# Nanobody substitutions at the eS17 interface

The target was small ribosomal subunit protein eS17 from Nitrososphaerota.

Target sequence: MDRIRRISQTLLQRYPDRFTTDFEKNKEVLSELTIISSKTLRNHIAGYITKTLKTGSEEKEVIEAEAQAVQ

Starting nanobody, numbered sequentially along the chain: QVQLQESGGGLVQAGGSLRLSCTASGRTSGVFAMGWFRQAPGKEREFVATVNLDDGSTDYADSVKGRFTISRDNAKNTVYLQMNSLKPEDTAVYYCAAESLLRLSPDESGYYWGQGTQVTVSS

Modelled complex:
């Protein structure tokens, strides 16, 4: 099991409004929510969350543009 | 501080079944996953099964897929391991483990652990 994926997905499920597309802010949010014993682990989790939210944001923009074009 | 209490171990003949239980207490609000590891004499502790407490998704070691089923009862802070078609090689001490968002580490050393329950499968 990919542990970073599991943890990151759980954090996004439990705290959907706490994370953004800003990697540095996401690292700060992680420090508020949890004690992480490894900087490498923290950075990997923050990176995964940031990438996931950037991908989701890009998909939403495409869907909204397509919906507007149909009108 | 999460405490884990296992139960349900014992002696069973090959082909038989057992159901293990593990109940979490203490600071359980951060716990997001619970599961089972096992350790046979002279071997390293190995992963058996896990369940995500939020969405119910599960994962199993290849050696137990199709024979073992993990389930949860979130109201009781309890997980179960239904073990069917048991083989002598399933003989081990089974440990409950919990992962908490309040304390994350790079590996299983940061998990919370129960004391273990013995499962012995005779031929």
């Amino acid at each position: 099991m990919d542990r970073i994926r599991r943890i990151s997905q759980t954090l996004l499920q439990r705290y959907p409004d706490r994370f953004t597309t800003d990697f540095e802010k996401n690292k700060e949010v992680l420090s508020e929510l949890t004690i992480i014993s490894s900087k490498t682990l923290r950075n990997h989790i923050a990176g995964y969350i940031t990438k996931t939210l950037k991908t989701g944001s890009e998909e939403k923009e495409v869907i909204e543009a397509e919906a507007q074009a149909v009108q | 501080q999460v405490q884990l209490q296992e139960s349900g171990g014992g002696l069973v003949q090959a082909g038989g079944s057992l159901r293990l239980s593990c109940t979490a207490s203490g600071r359980t609000s951060g716990v997001f996953a619970m599961g089972w590891f096992r350790q046979a004499p002279g071997k390293e502790r190995e992963f058996v099964a896990t369940v995500n407490l939020d969405d119910g998704s599960t994962d199993y070691a290849d050696s137990v897929k199709g024979r073992f089923t993990i389930s949860r009862d979130n109201a009781k802070n309890t997980v179960y391991l239904q073990m069917n078609s048991l083989k002598p090689e399933d003989t081990a001490v089974y440990y409950c483990a919990a992962e908490s968002l309040l304390r994350l580490s790079p590996d299983e050393s940061g998990y919370y652990w129960g004391q273990g329950t013995q499962v012995t499968v005779s031929s």

All structures and substitution effects here were inferred from predictions, not measured.

## CDR1 and CDR3

Variant 1 changed the nanobody's phenylalanine 32 to histidine in CDR1, and it came out far behind the starting design in the prediction. Phe32 had rested against the target's helical Thr10, whereas the variant could not be docked with confidence. A smaller, more polar ring probably made a poor replacement for that nonpolar contact.

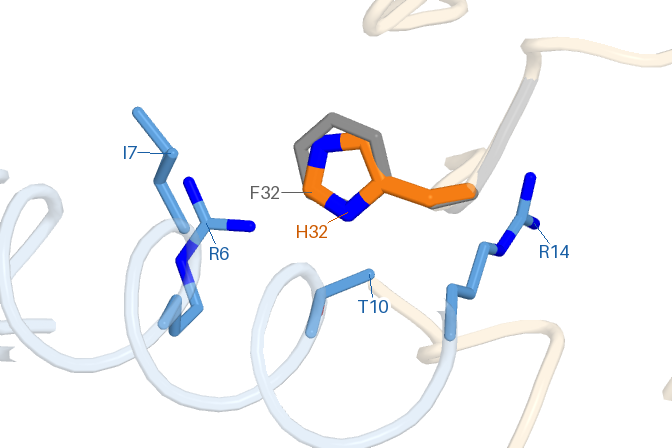
Phenylalanine 32 to histidine, overlaid on the earlier pose, with the old side chain gray, the new one orange, and target Arg6, Ile7, Thr10 and Arg14 blue. Each close-up shows one of several predicted models, with close polar atoms joined by dashes; some don't hold up in repeat predictions, and the text doesn't count them.

Variant 2 combined glycine 30 to glutamate in CDR1 with leucine 104 to methionine and proline 106 to histidine in CDR3. Predicted affinity was higher, and this became the working design. Position 30 only grazed target Arg14 before and after. Met104 kept leucine's packing against target Ile7, Thr34 and Ile36 and its backbone pairing with Ile35 and Ser37, adding another hydrogen bond to Ser37. His106 traded proline's contact with target Ser38 for a backbone hydrogen bond to Arg3.

Elsewhere, nanobody Asp55 gained a hydrogen bond to target Gln13. Nanobody Leu101 left target Thr10, swapped a hydrogen bond to Thr34 for packing, and took over backbone pairing with Ile35 from its neighbor Leu102. No single substitution could be credited.

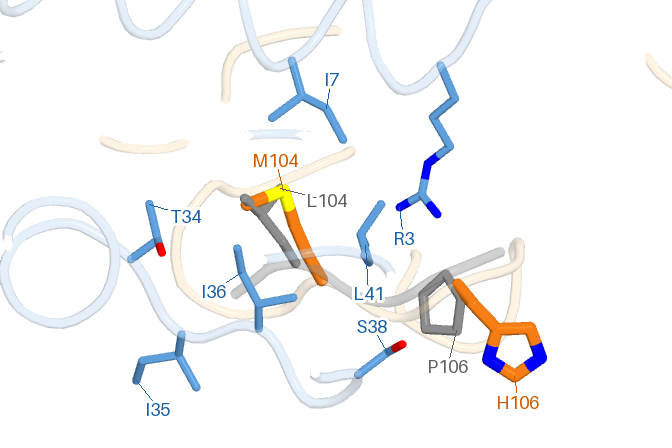
Leucine 104 to methionine and proline 106 to histidine, with target Arg3, Ile7, Thr34, Ile35, Ile36, Ser38 and Leu41.

In variant 3, valine 31 to tryptophan was expected to reduce affinity sharply. Val31 had bonded to target Arg14 through its backbone, and the variant had no reliable binding pose. The bulky indole may have disturbed the CDR1 shape that presented this backbone.

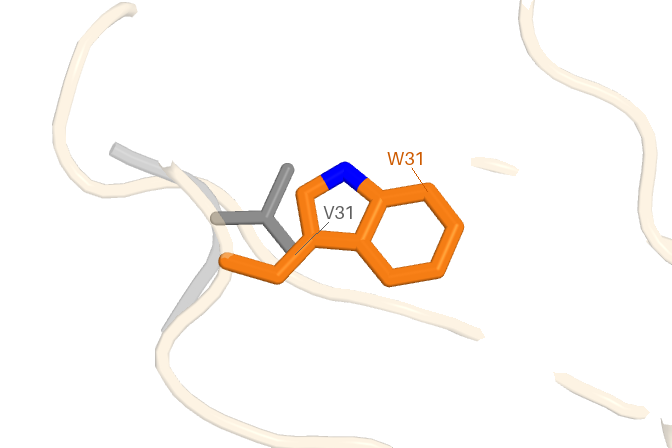
Valine 31 to tryptophan, with no target residue near enough to be drawn.

Variant 4, histidine 106 to glutamate, came out ahead in the prediction and was carried forward. Nanobody residues 106 and 107 lost their backbone hydrogen bonds to target Arg3, but Glu106 both packed against and hydrogen-bonded to target Ser38. A carboxylate accepts hydrogen bonds well, which plausibly suited this serine in a target loop.

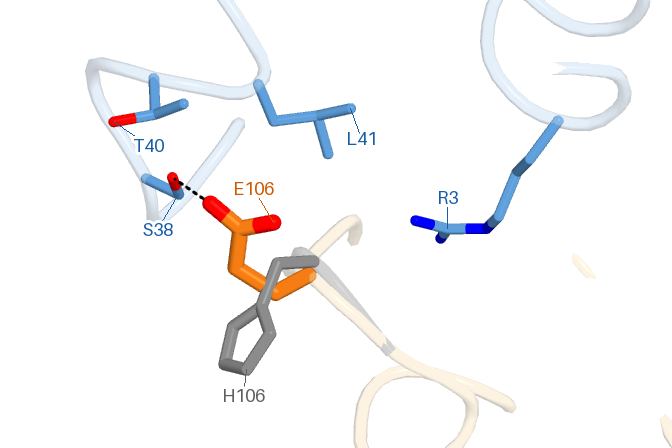
Histidine 106 to glutamate, with target Arg3, Ser38, Thr40 and Leu41.

Glutamate 30 to serine and serine 100 to aspartate together made variant 5, whose predicted affinity was higher. It became the working design. Position 30 still only brushed target Arg14, and neither residue at position 100 touched the target consistently, so the contacts did not explain the gain.

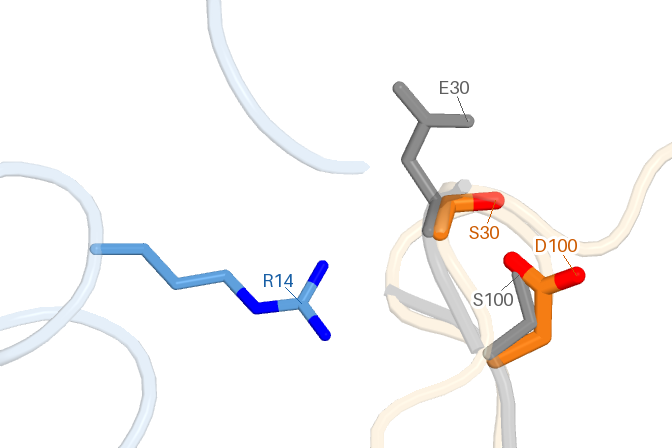
Glutamate 30 to serine and serine 100 to aspartate, with target Arg14.

## Glu99 and the surrounding loops

Variant 6 paired asparagine 52 to tyrosine in CDR2 with glutamate 99 to isoleucine in CDR3. It fell far behind the working design in the prediction. Asn52 had hydrogen-bonded to target Thr10, while Glu99 had formed salt bridges with the helical Arg3 and Arg6. No dependable pose emerged. Isoleucine could not balance those arginines and tyrosine may have crowded the helix, but their effects were not separated.

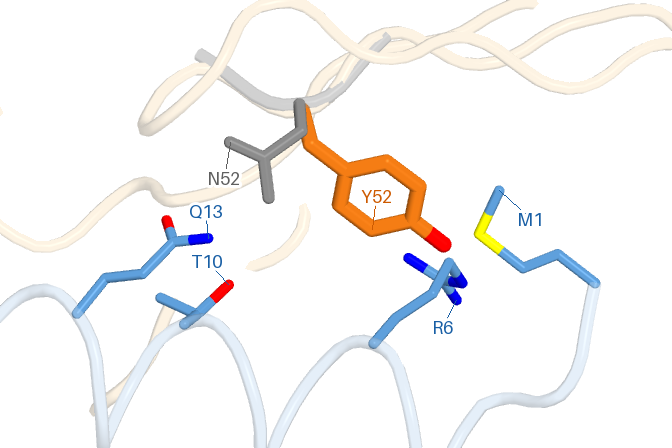
Asparagine 52 to tyrosine, overlaid on the earlier pose, with target Met1, Arg6, Thr10 and Gln13.

Predicted affinity was also much lower for variant 7, serine 29 to tyrosine plus glutamate 99 to tryptophan. The model could not place this nanobody confidently. Ser29 had bonded to target Arg14 through its backbone, which tyrosine could in principle also do, so losing Glu99's charge was a plausible, though unproven, cause.

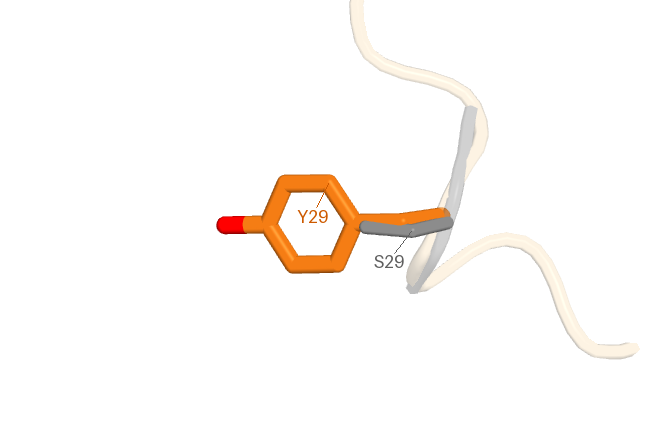
Serine 29 to tyrosine, overlaid on the earlier pose, with no target residue close enough to show.

Variant 8 carried serine 30 to glycine, leucine 102 to asparagine and methionine 104 to leucine. Predicted affinity was essentially unchanged, and the working design stayed. Gly30 remained marginal to the interface, while Asn102 kept leucine's contact with target Ile35 but lost Thr34. Leu104 reproduced all of methionine's contacts, including the additional bond to target Ser37, suggesting that either nonpolar side chain could serve.

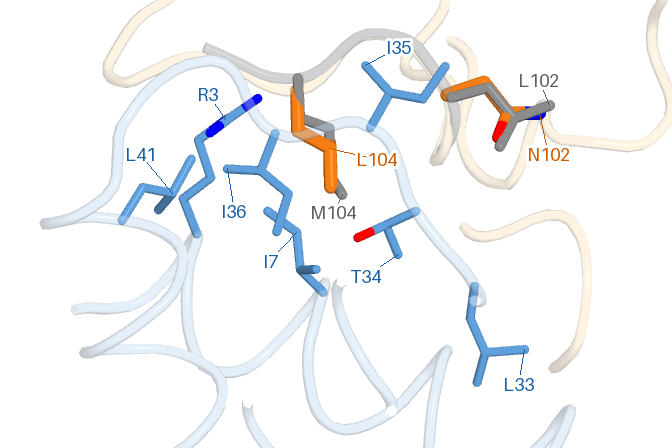
Methionine 104 to leucine and leucine 102 to asparagine, with target Arg3, Ile7, Leu33, Thr34, Ile35, Ile36 and Leu41.

Variant 9, glutamate 99 to aspartate with leucine 101 to threonine, was expected to reduce affinity greatly. Its pose was uncertain. Aspartate kept the charge but may have been too short to bridge target Arg3 and Arg6. Leu101 had packed against target Leu11 and paired with the Ile35 backbone, and threonine offered less nonpolar surface. Either change could have been responsible.

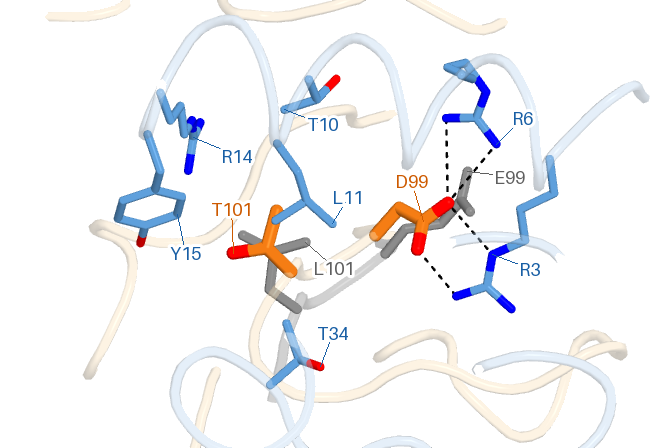
Leucine 101 to threonine and glutamate 99 to aspartate, with target Arg3, Arg6, Thr10, Leu11, Arg14, Tyr15 and Thr34.

## The target helix around Thr10 and Arg14

With aspartate 54 to serine in CDR2, variant 10 came out behind in the prediction. Asp54 had packed against target Arg14 and formed a salt bridge with it. The small, neutral serine made only glancing contact with Gln13 and Arg14, so the lost charge pair probably mattered.

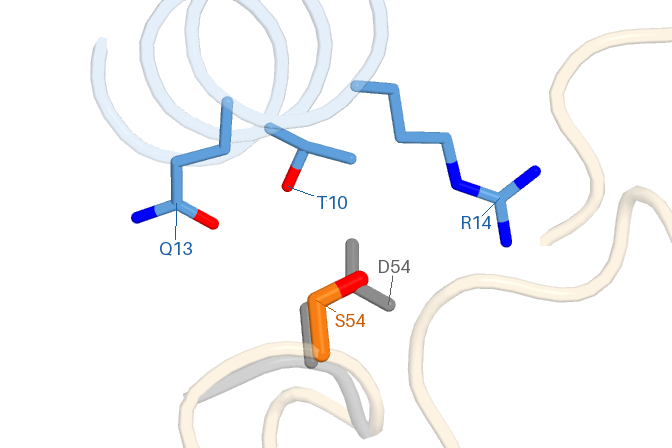
Aspartate 54 to serine, with target Thr10, Gln13 and Arg14.

Variant 11 brought together aspartate 54 to isoleucine, glutamate 99 to alanine and leucine 102 to phenylalanine. Predicted affinity was far lower, and no trustworthy pose was found. The acidic partners of target Arg3, Arg6 and Arg14 were removed at once, a likely cause, although the larger ring where Leu102 had met target Thr34 and Ile35 could have contributed.

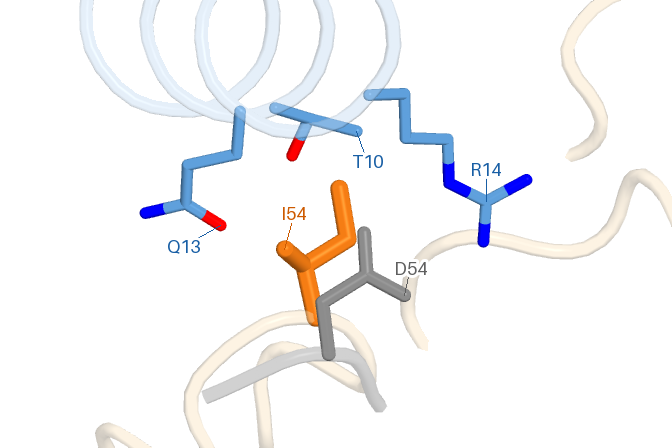
Aspartate 54 to isoleucine, overlaid on the earlier pose, with target Thr10, Gln13 and Arg14.

Phenylalanine 32 to glutamate put variant 12 far behind in the prediction. In the working design, Phe32 had packed against target Ile7 and Thr10. Glu32 still touched Thr10, hydrogen-bonded to it and formed a salt bridge with Arg6, but lost Ile7. Nanobody Glu106 also stopped packing against target Ser38. Together with the histidine result, this suggested that new polar bonds could not replace a large nonpolar ring here.

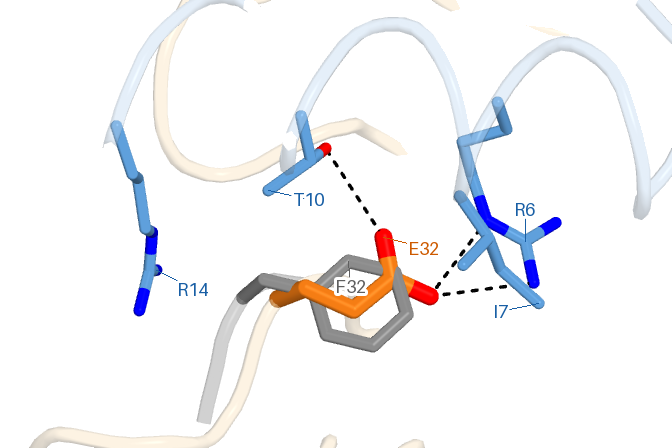
Phenylalanine 32 to glutamate, with target Arg6, Ile7, Thr10 and Arg14.

For variant 13, aspartate 54 to phenylalanine, predicted affinity was lower. The ring lay against target Thr10 and Arg14 but could not form the salt bridge. Hydrogen bonds from nanobody Val31 to target Arg14 and from nanobody Asp55 to target Gln13 also disappeared. With both small and large neutral residues trailing aspartate, charge appeared to be what position 54 needed.

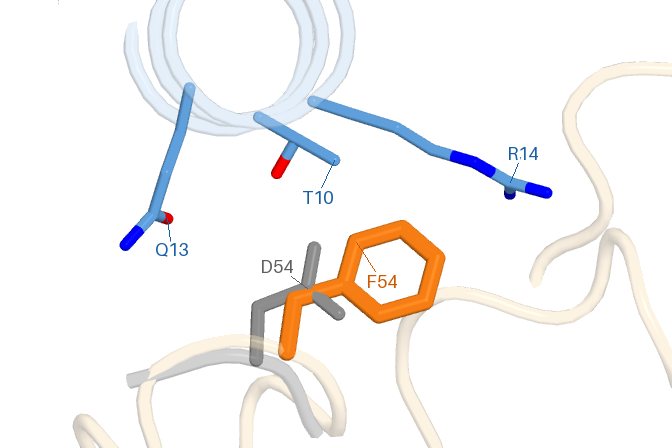
Aspartate 54 to phenylalanine, with target Thr10, Gln13 and Arg14.

## CDR3 and the interface edges

Variant 14 combined leucine 101 to isoleucine, aspartate 107 to serine and tyrosine 111 to arginine, and was expected to reduce affinity severely. It had no convincing pose. Isoleucine's branching may have fitted poorly where Leu101 had met target Leu11. Asp107 had only skimmed target Arg3, and Tyr111 had skimmed Arg3 and Arg6, but their replacements made the nanobody more positive near those arginines. Shape and charge effects could not be disentangled.

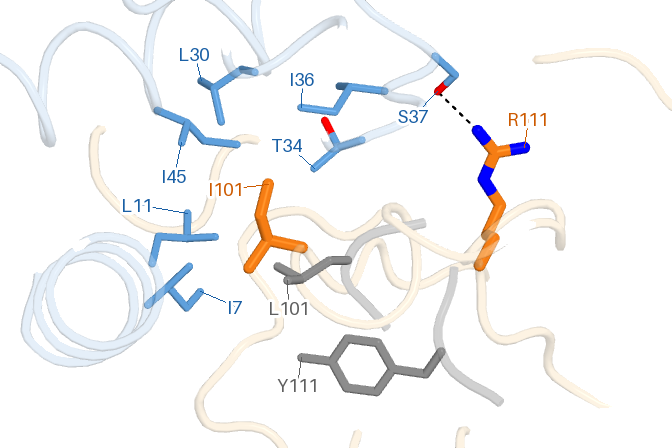
Leucine 101 to isoleucine and tyrosine 111 to arginine, with target Ile7, Leu11, Leu30, Thr34, Ile36, Ser37 and Ile45.

Aspartate 59 to lysine, serine 105 to threonine and glutamate 106 to serine left variant 15 far behind in the prediction. Asp59 had packed against target Met1 and bonded to its backbone, whereas lysine made no lasting contact. Thr105 lost serine's backbone hydrogen bond to target Arg3, and Ser106 retained only faint contact with target Ser37 and Ser38. All three attachments weakened together, so none could be singled out.

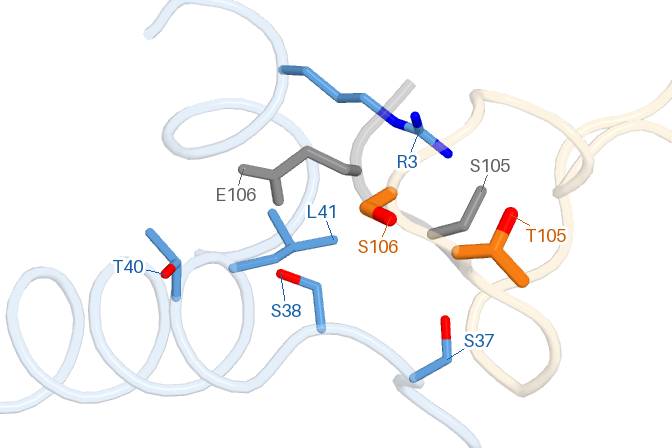
Serine 105 to threonine and glutamate 106 to serine, with target Arg3, Ser37, Ser38, Thr40 and Leu41.

Variant 16 joined phenylalanine 32 to glutamate with aspartate 55 to glutamine and arginine 103 to tryptophan. Predicted affinity was much lower, and the pose was unresolved. Asp55 had hydrogen-bonded to target Gln13, while Arg103 had scarcely reached Ile35. Glu32 had already caused a large predicted drop alone, so little could be inferred about the other two.

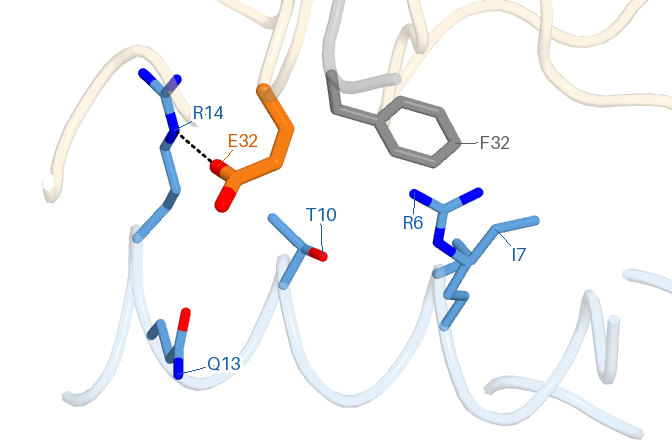
Phenylalanine 32 to glutamate, with target Arg6, Ile7, Thr10, Gln13 and Arg14.

## The complete interface

The best design was variant 5, which differed from the start by Ser30, Asp100, Met104 and Glu106. It came out far ahead of the start in the prediction, with a confidently modelled interface.

Final sequence: QVQLQESGGGLVQAGGSLRLSCTASGRTSSVFAMGWFRQAPGKEREFVATVNLDDGSTDYADSVKGRFTISRDNAKNTVYLQMNSLKPEDTAVYYCAAEDLLRMSEDESGYYWGQGTQVTVSS

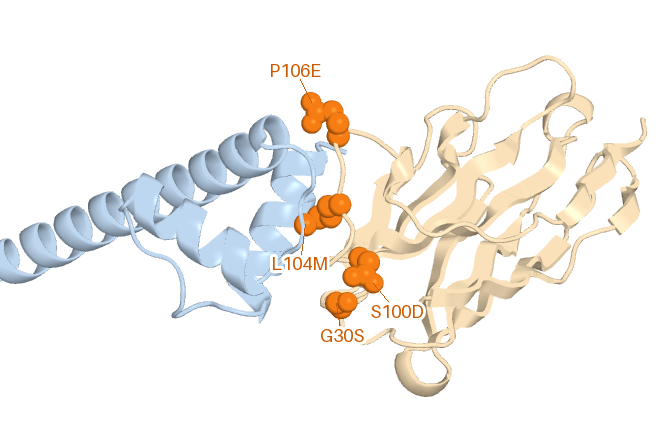
The final complex, with the target pale blue, the nanobody pale orange and side chains that differ from the start as orange spheres.

The predictions favored acidic nanobody residues facing the target's arginines: Asp54 at Arg14 and, although it was never changed alone, Glu99 at Arg3 and Arg6. They also favored nonpolar packing, with Phe32 on target Ile7 and Thr10, Leu101 on Leu11, and methionine or leucine at 104 on Ile7, Thr34 and Ile36. The backbones of nanobody residues 101 and 104 paired with the target loop at Ile35 and Ser37, while those of 29 and 31 held Arg14.

Around this core, glutamate was preferred to histidine at 106, facing target Ser38. The best design also kept hydrogen bonds from nanobody Asn52, Asp55, Asp59 and Ser105 to target Thr10, Gln13, Met1 and Arg3, respectively. Positions 30 and 102 appeared more tolerant. The predictions argued against polar replacements for Phe32, tryptophan at 31, neutral residues at 54, and combinations that altered Glu99 or Leu101.